The target is a DUF4440 domain-containing protein from Actinomycetes.

Target sequence: MTTAHPGPASMNGIRMPDTVDQAEAAWLVAITAGDEEQRRLMLPDCVIVHAPVGNVHDRERFLSYNASMGPTLEAETSEVTCRERGGRAIVTCYQKMRIRRLPDLPPFLVQAVATRVWFSTDEGWRLGHMQLSRRQPPV

Starting minibinder sequence: SLLERLKAELRKLIKFDPLSVPPLVASYLEALAKKGRSKKRADDVRELAEFLKEEISPSQLERVVRYLEKELPDNYYAKVFIKAIRS

Predicted complex (target, then binder):
Amino acid sequence: MTTAHPGPASMNGIRMPDTVDQAEAAWLVAITAGDEEQRRLMLPDCVIVHAPVGNVHDRERFLSYNASMGPTLEAETSEVTCRERGGRAIVTCYQKMRIRRLPDLPPFLVQAVATRVWFSTDEGWRLGHMQLSRRQPPV
Amino acid sequence: SLLERLKAELRKLIKFDPLSVPPLVASYLEALAKKGRSKKRADDVRELAEFLKEEISPSQLERVVRYLEKELPDNYYAKVFIKAIRS
């Protein structure tokens, strides 16, 4: 593999995304793969806003919080919109995740609306900002 | 115990992610149903109901009850829980 490769390459075999669509797909995979995969897709100064918890996390605080909440087994998005301009992309989507909060219990559905801001870098697109707003299921 | 771990997670969710309270309760009741019926499990479910009555508002309790009625209509422990909430 060469250093001039336009698509991303990783020492651990994780491919860095060349397009915003690839970045979004990689993020969904990373959510289920774990903290290290998420970290690689995030800028070091990435900011995460958790609307239901009312917290603003830096990258490491976000990953530590996620680790404490248990694994996400599945993640998917729908109604994805993307506005890309000048090496920045704003993605808005509905997001569903199946999360196992306790190892002895079945997983359950968490729904949110997500806004993600991706930044184009020499190593591919990386996440610079995300806000999640929790959704109630229809009653 | 599983009940004490559940209560600890529920305290976090009540404060920081209350929309996850009904599905986490449901997950617990599903897990208990797979283990069969016992007096201890029924007592644990009644204890859970008392815990939630003290920790969350009546409107939040109603959301839990409605969720269980929709998702677990035939679950023995869901019926025990709902009865305890309404007693």

All structures and binding effects described here are computed predictions, not measurements.

The first variant changes binder Leu6 to Pro and Ser20 to Asn. Leu6, in helix 1, rests on target Leu102, while Ser20, in helix 2, touches target Phe108 and hydrogen-bonds to Arg134. Judged against the incumbent (the best design so far, here the starting one), its predicted hold is far looser. No reliable bound arrangement emerges. Proline may disrupt the helix, but the two effects cannot be separated.

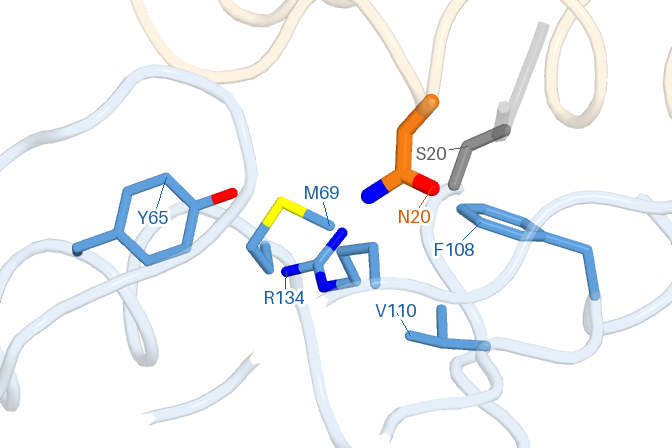
Binder Ser20 to Asn, with the old side chain gray, the new one orange, and target Tyr65, Met69, Phe108, Val110 and Arg134 blue. These views use one predicted model apiece and draw its polar contacts as dashes; the text counts only contacts that most of the models share.

Three helix 2 mutations come together: Ser20 to Arg, Leu24 to Lys and Ser27 to Ala. Ser20 meets target Phe108 and Arg134, Leu24 lies against target Arg101 and Phe108, and Ser27 touches target Leu105 and Pro106, hydrogen-bonding to the latter's backbone. This variant is predicted to perform far worse than the incumbent. Its placement is uncertain, plausibly because the target's arginines repel the added positive charges.

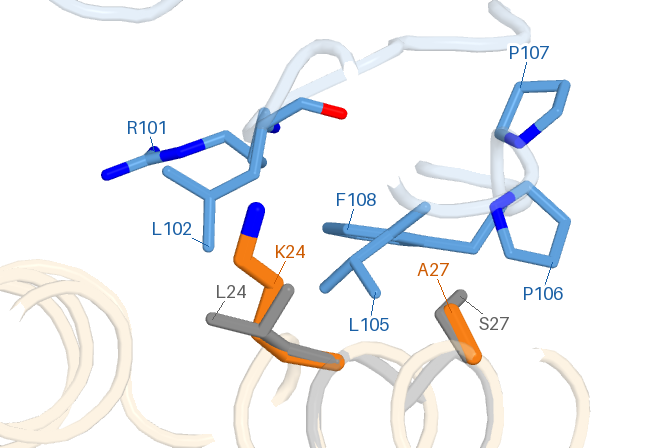
Binder Ser27 to Ala and Leu24 to Lys, overlaid on the earlier design's pose, near target Arg101, Leu105, Pro106 and Phe108.

Binder Arg5 forms a salt bridge with target Asp104, and binder Leu19 leans on target Arg134 and Gln136. With Arg5 to Trp and Leu19 to Arg, the modelled interface binds far worse. There is no dependable complex to inspect, though repulsion between the new Arg19 and target Arg134 could contribute.

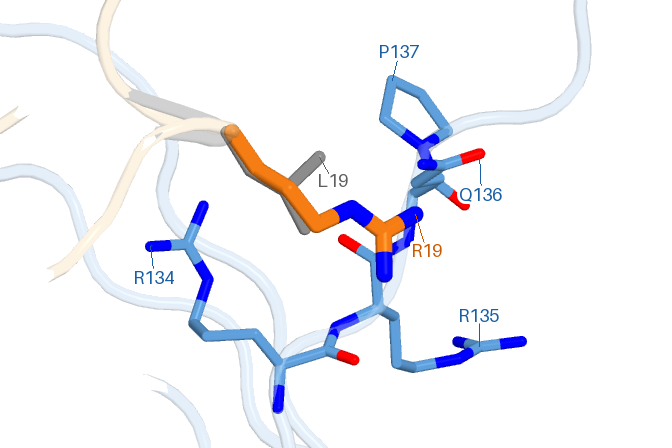
Binder Leu19 to Arg, overlaid on the earlier design's pose, near target Arg134 and Gln136.

Binder Leu13 grazes target Met69 and Arg101, Phe16 brushes target Val53, and Tyr28 sits against target Leu105. If Leu13 to Arg, Phe16 to His and Tyr28 to Arg are introduced, the computed verdict is severe impairment. The binder finds no convincing position. Making three largely nonpolar side chains polar may cost packing, though no single mutation can be blamed.

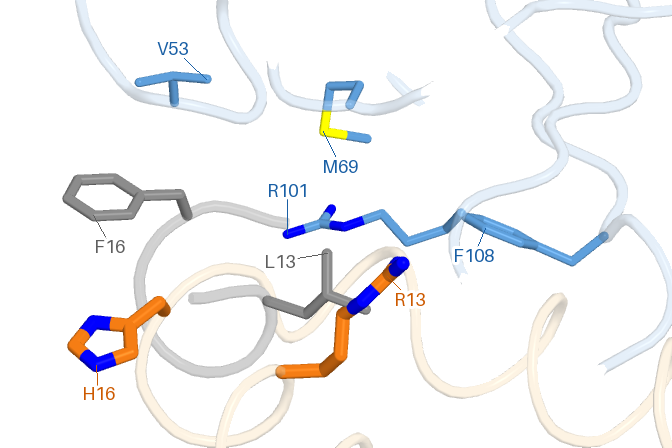
Binder Leu13 to Arg and Phe16 to His, with target Val53, Met69, Arg101 and Phe108.

Leu24 to Arg alone replaces the binder leucine lying against target Arg101 and Phe108. The predicted hold is far looser than the incumbent's, and no clear binding mode remains. The site probably needs a nonpolar side chain against target Phe108 and disfavors positive charge beside Arg101, which also fits the earlier variant containing Lys24.

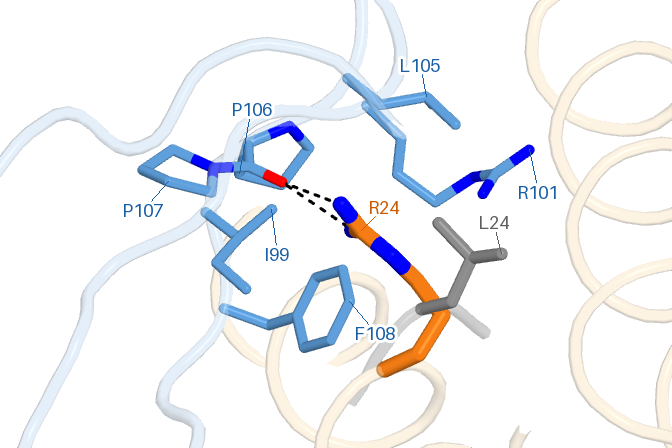
Binder Leu24 to Arg, with target Arg101, Leu105 and Phe108.

Tyr28 to Met exchanges the helix 2 ring that covers target Leu105 for a flexible chain. This variant is expected to perform worse than the incumbent. Met28 still reaches that leucine, but binder Ser27 stops packing against target Pro106. The broad, rigid ring may seat this part of the helix better on the target loop.

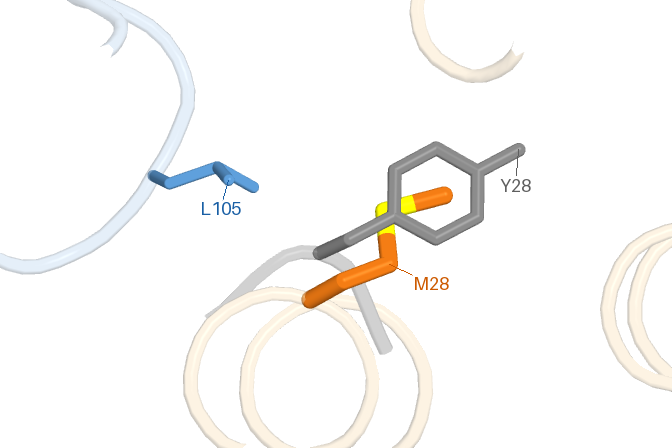
Binder Tyr28 to Met beside target Leu105.

Leu19 to Ser shortens the binder side chain that leans on target Arg134 and Gln136. The modelled interface binds worse. Ser19 touches and hydrogen-bonds to target Arg134 but no longer reaches Gln136, and binder Ser27 loses target Leu105. The new bond apparently does not repay the loss of leucine's larger surface.

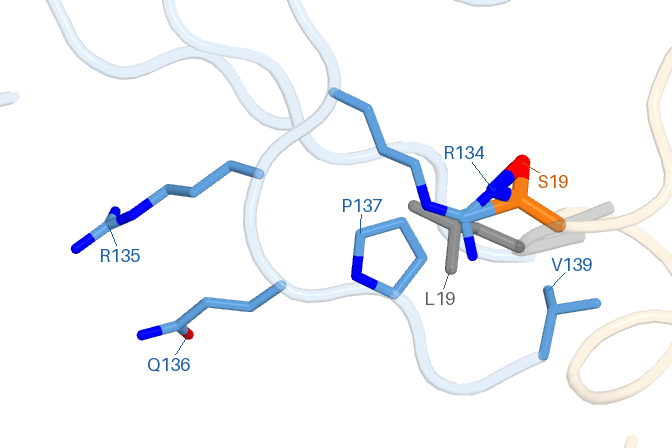
Binder Leu19 to Ser, with target Arg134, Gln136 and Pro137.

Binder Leu6 rests on target Leu102, while Glu30, in helix 2, only skims target Pro106. With Leu6 to Tyr and Glu30 to Gln, the predicted verdict is a large impairment. The complex is too uncertain to show why, although tyrosine may be too bulky for its site.

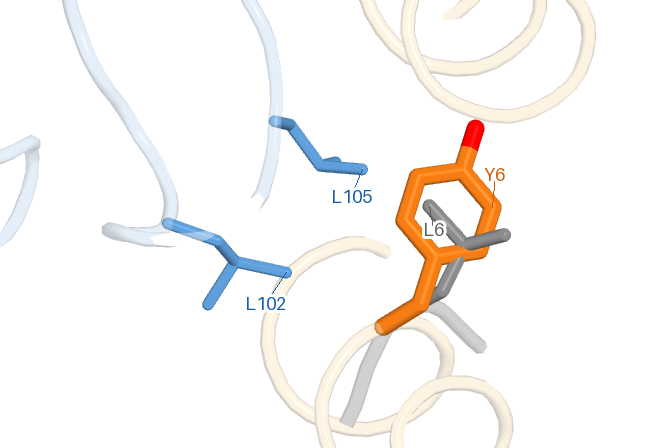
Binder Leu6 to Tyr, with target Leu102 and Leu105.

Leu6 to Met and Pro23 to Trp alter the binder's contacts with target Leu102 and Phe108, respectively. Relative to the incumbent, the computed hold is far looser. No trustworthy arrangement is found. Tryptophan could crowd the place where compact proline lets helix 2 approach the target, but it is not tested alone.

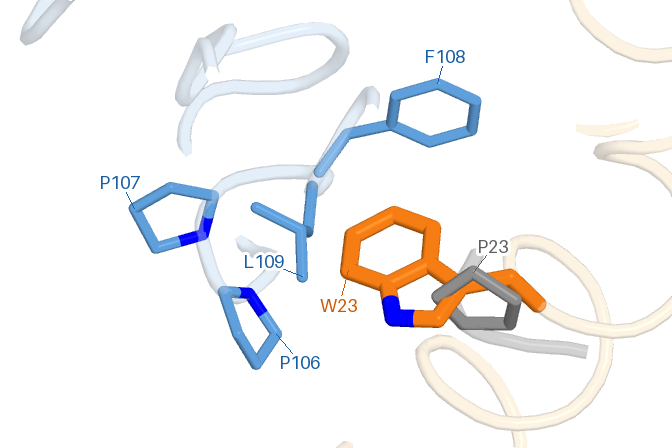
Binder Pro23 to Trp, with target Pro106, Pro107, Phe108 and Leu109.

Ser20 to Asp puts a negative charge where the binder's serine touches target Phe108 and hydrogen-bonds to Arg134. The variant is predicted to perform better and becomes the incumbent. Asp20 stays against target Phe108 and forms salt bridges with both Arg101 and Arg134, the likely source of the gain. Binder Lys12 also gains a hydrogen bond to the backbone of target Ser68, and binder Phe16 and Asp17 engage target Tyr65, while binder Ser27 loses target Leu105.

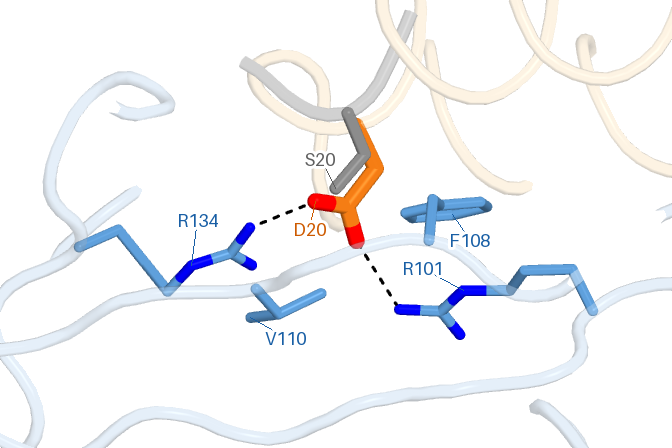
Binder Ser20 to Asp, with target Arg101, Phe108, Val110 and Arg134.

Asp20 to Trp replaces the binder's link to those two arginines, and Lys70 to Val changes a helix 4 residue that grazes target Val139. The modelled interface binds far worse. Trp20 hydrogen-bonds to target Tyr65 and contacts Met69, Phe108, Val110 and Arg134, but both salt bridges disappear, as do contacts made by binder Leu6, Lys12 and Phe16. Extra packing seems a poor substitute for charge pairing, though Val70 may share responsibility.

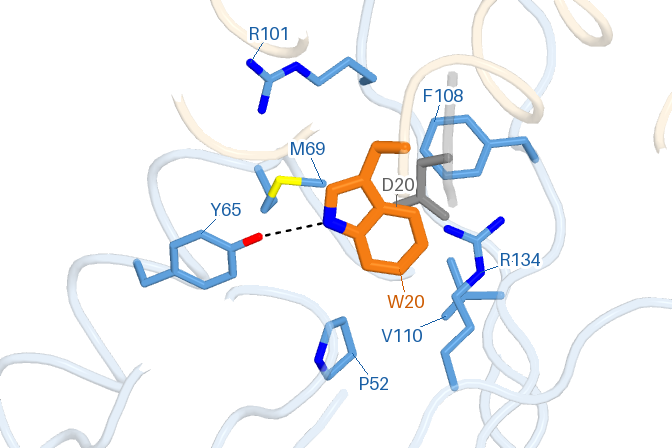
Binder Asp20 to Trp, with target Tyr65, Met69, Arg101, Phe108 and Arg134.

Binder Phe16 lies on target Tyr65, Asp17 bonds to target Tyr65 and Arg134 from a loop, and Glu71 in helix 4 has no steady partner. If Phe16 to Glu, Asp17 to Glu and Glu71 to Gln are introduced, the computed verdict is improvement, and all three are carried forward. Glu16 stays on target Tyr65 and hydrogen-bonds to Asn55. Glu17 keeps its hydrogen bond and salt bridge and adds packing against target Tyr65 and Met69, while Gln71 hydrogen-bonds to the backbone of target Pro138. Longer reach and added polar contacts may both help, but the credit cannot be divided.

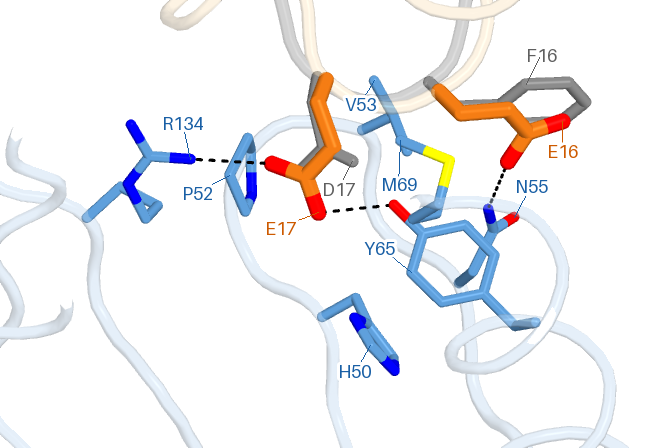
Binder Asp17 to Glu and Phe16 to Glu, with target Asn55, Tyr65, Met69 and Arg134.

Arg5 to Asn and Glu17 to Ile remove two binder charges, the first paired with target Asp104 and the second engaging target Tyr65, Met69 and Arg134. Against the incumbent, the predicted hold is looser. Asn5 merely brushes target Leu102, and Ile17 rests on target Pro52. Both salt bridges are gone, and isoleucine cannot hydrogen-bond to target Tyr65, so lost polar contacts are a plausible cause.

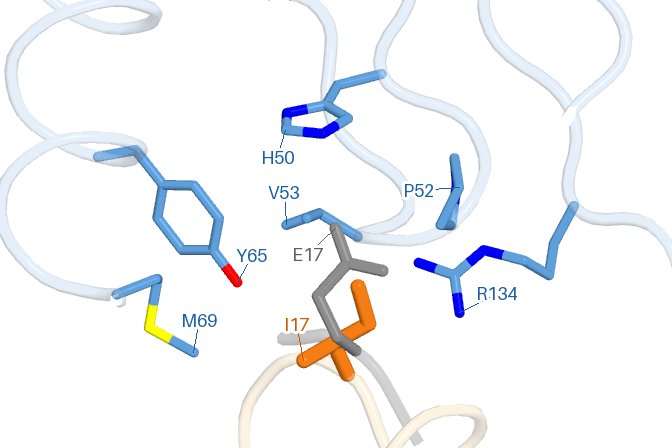
Binder Glu17 to Ile, with target Pro52, Tyr65, Met69 and Arg134.

Arg5 to Pro changes only the binder's salt-bridge partner for target Asp104. This variant is predicted to perform on par with the incumbent, which is retained. Pro5 scarcely reaches target Leu102, and binder Leu2 loses target Leu105. The bridge thus appears dispensable, which points to position 17 as the likelier cause of the preceding loss.

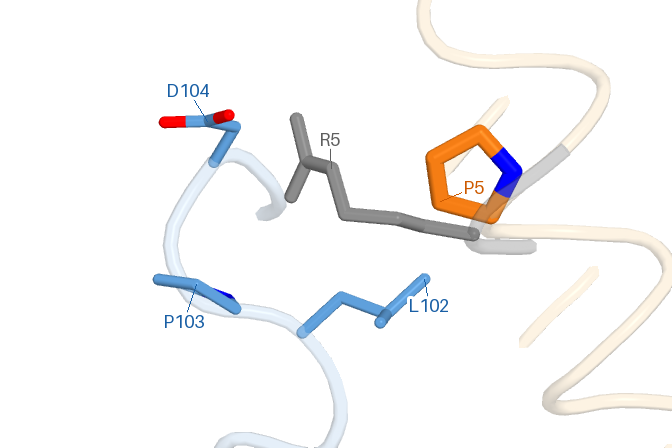
Binder Arg5 to Pro, with target Leu102, Pro103 and Asp104.

Binder Arg5 pairs with target Asp104, and Asp20 bridges target Arg101 and Arg134 beside Phe108. With Arg5 to Lys and Asp20 to Tyr, the modelled interface binds worse. Lys5 makes only glancing contact, while Tyr20 settles against target Met69, Phe108 and Val110. Binder Glu9 gains a salt bridge to target Arg101, but binder Lys12 loses target Ser68 and Met69. Since position 5 tolerates losing its bridge, the missing aspartate probably matters more.

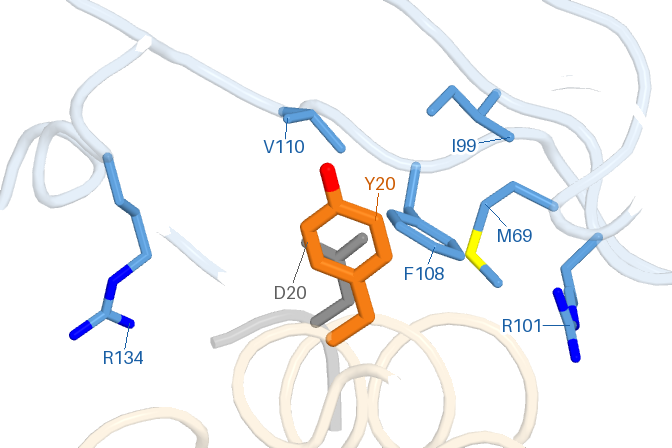
Binder Asp20 to Tyr, with target Met69, Arg101, Phe108, Val110 and Arg134.

In the incumbent, Glu9 of helix 1 lies against target Arg101 and Leu102 without a salt bridge, and Ser27 hydrogen-bonds to the backbone of target Pro106. For Glu9 to Met with Ser27 to Ala, the predicted verdict is improvement, and both mutations are kept. Met9 spans target Met69, Arg101 and Leu102, and Ala27 sits on target Pro106, although binder Glu17 and Pro18 give up some packing. Nonpolar side chains may suit these surfaces because they shed water more cheaply, but either mutation could account for the gain.

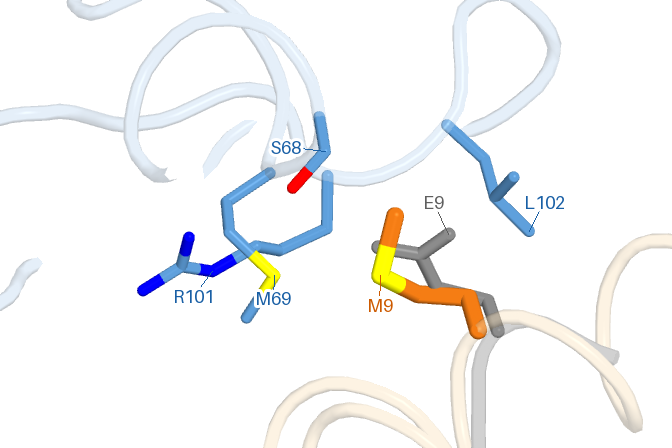
Binder Glu9 to Met, with target Ser68, Met69, Arg101 and Leu102.

Asp20 to Tyr now comes alone, replacing the binder acid that touches target Phe108 and pairs with Arg101 and Arg134. The computed hold is looser than the incumbent's. Tyr20 contacts target Phe108, Val110, Arg134 and Pro137 and hydrogen-bonds to the backbones of target Gln111 and Arg135, while binder Glu17 picks up a bridge to target Arg101. That these gains fall short suggests that negative charge at position 20 matters more than contact area.

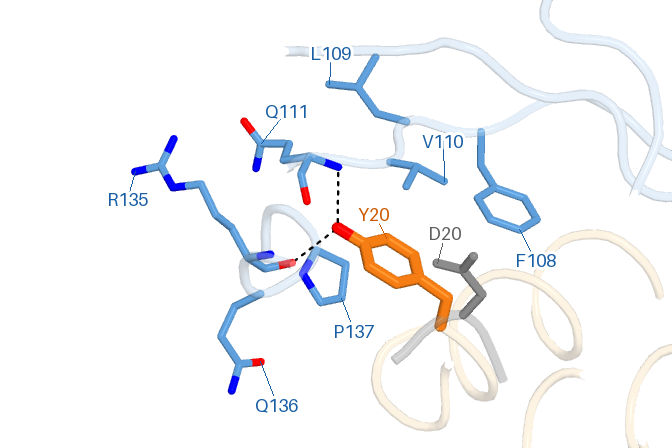
Binder Asp20 to Tyr, with target Phe108, Val110, Gln111, Arg135 and Pro137.

Another variant combines Leu13 to Trp, Glu16 to Asn and Glu17 to Trp. In the incumbent, Leu13 touches target Arg101, Glu16 hydrogen-bonds to target His50 and rests on Tyr65, and Glu17 bonds to target Tyr65 and Arg134. The variant is expected to perform far worse. It has no well-defined placement, perhaps because two bulky rings crowd the site as its acidic contacts are removed.

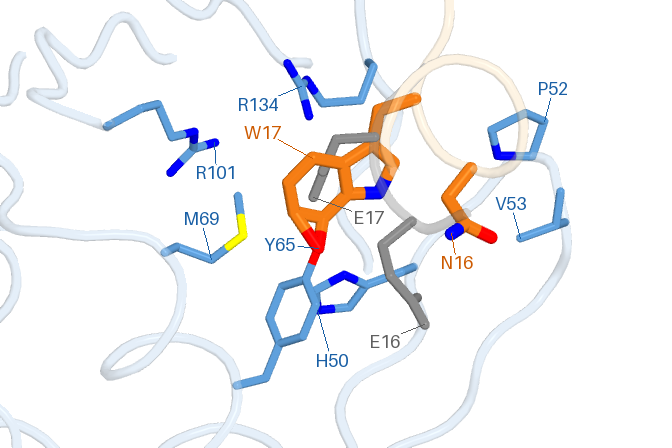
Binder Glu17 to Trp and Glu16 to Asn, with target His50, Tyr65, Arg101 and Arg134.

Leu6 to Ala trims the binder side chain resting on target Leu102. The modelled interface binds about the same, so the incumbent stays. Ala6 hardly reaches that leucine, but binder Glu17 gains packing against target Tyr65, and binder Leu24 against target Arg101 and Leu105. Either the original contact is minor or these adjustments offset its loss.

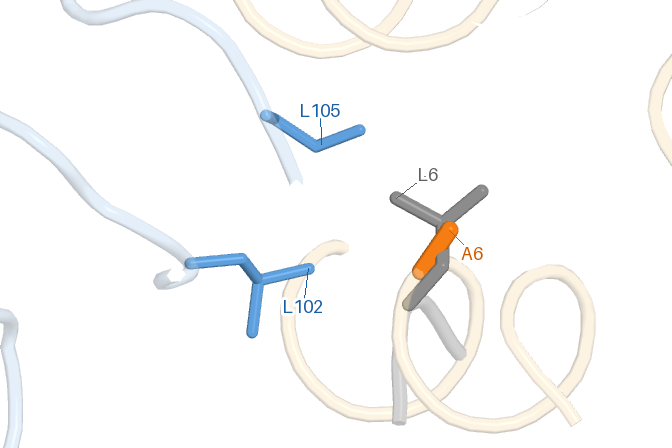
Binder Leu6 to Ala, with target Leu102 and Leu105.

The best design overall carries Glu9 to Met, Phe16 to Glu, Asp17 to Glu, Ser20 to Asp, Ser27 to Ala and Glu71 to Gln. It is predicted to bind far better than the starting design, and its interface is modelled with confidence.

Final sequence: SLLERLKAMLRKLIKEEPLDVPPLVAAYLEALAKKGRSKKRADDVRELAEFLKEEISPSQLERVVRYLEKQLPDNYYAKVFIKAIRS

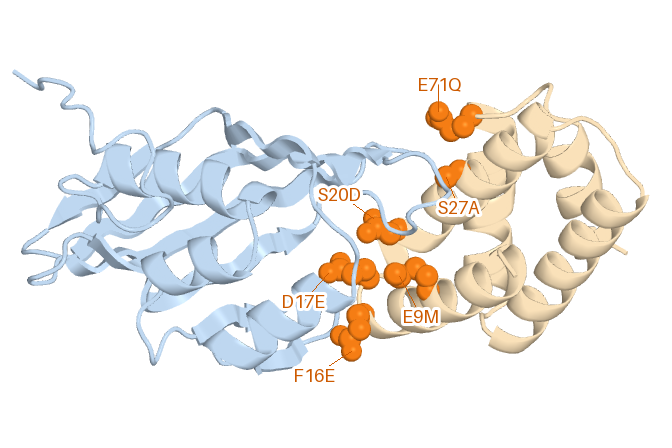
The final complex, with the target pale blue, the binder pale orange and side chains that differ from the start as orange spheres.

The predictions favor a binder that brings negative charge to target Arg101 and Arg134. The clearest case is binder Asp20, which pairs with both and outperforms serine and tyrosine in single mutations. Binder Glu17 adds bonds to target Arg134 and Tyr65, and Glu16 engages target His50 and Tyr65, although the evidence for these two comes from combined mutations.

Around these acids, the predictions favor well-fitted nonpolar contacts: binder Leu19 against target Arg134 and Gln136, binder Pro23 and Leu24 against target Phe108, and binder Tyr28 against target Leu105. Binder Met9 and Ala27, favored as a pair, add nonpolar contact with target Met69 and Pro106. The start of helix 1 seems less demanding, accepting proline at position 5 or alanine at 6, though other replacements there appear in variants that fare poorly.

The changes to avoid, by these predictions, are positive charge near the target's arginines, especially at binder position 24, large aromatic or nonpolar residues in place of the acids at 17 and 20, and smaller side chains that give up packing at 19 or 28.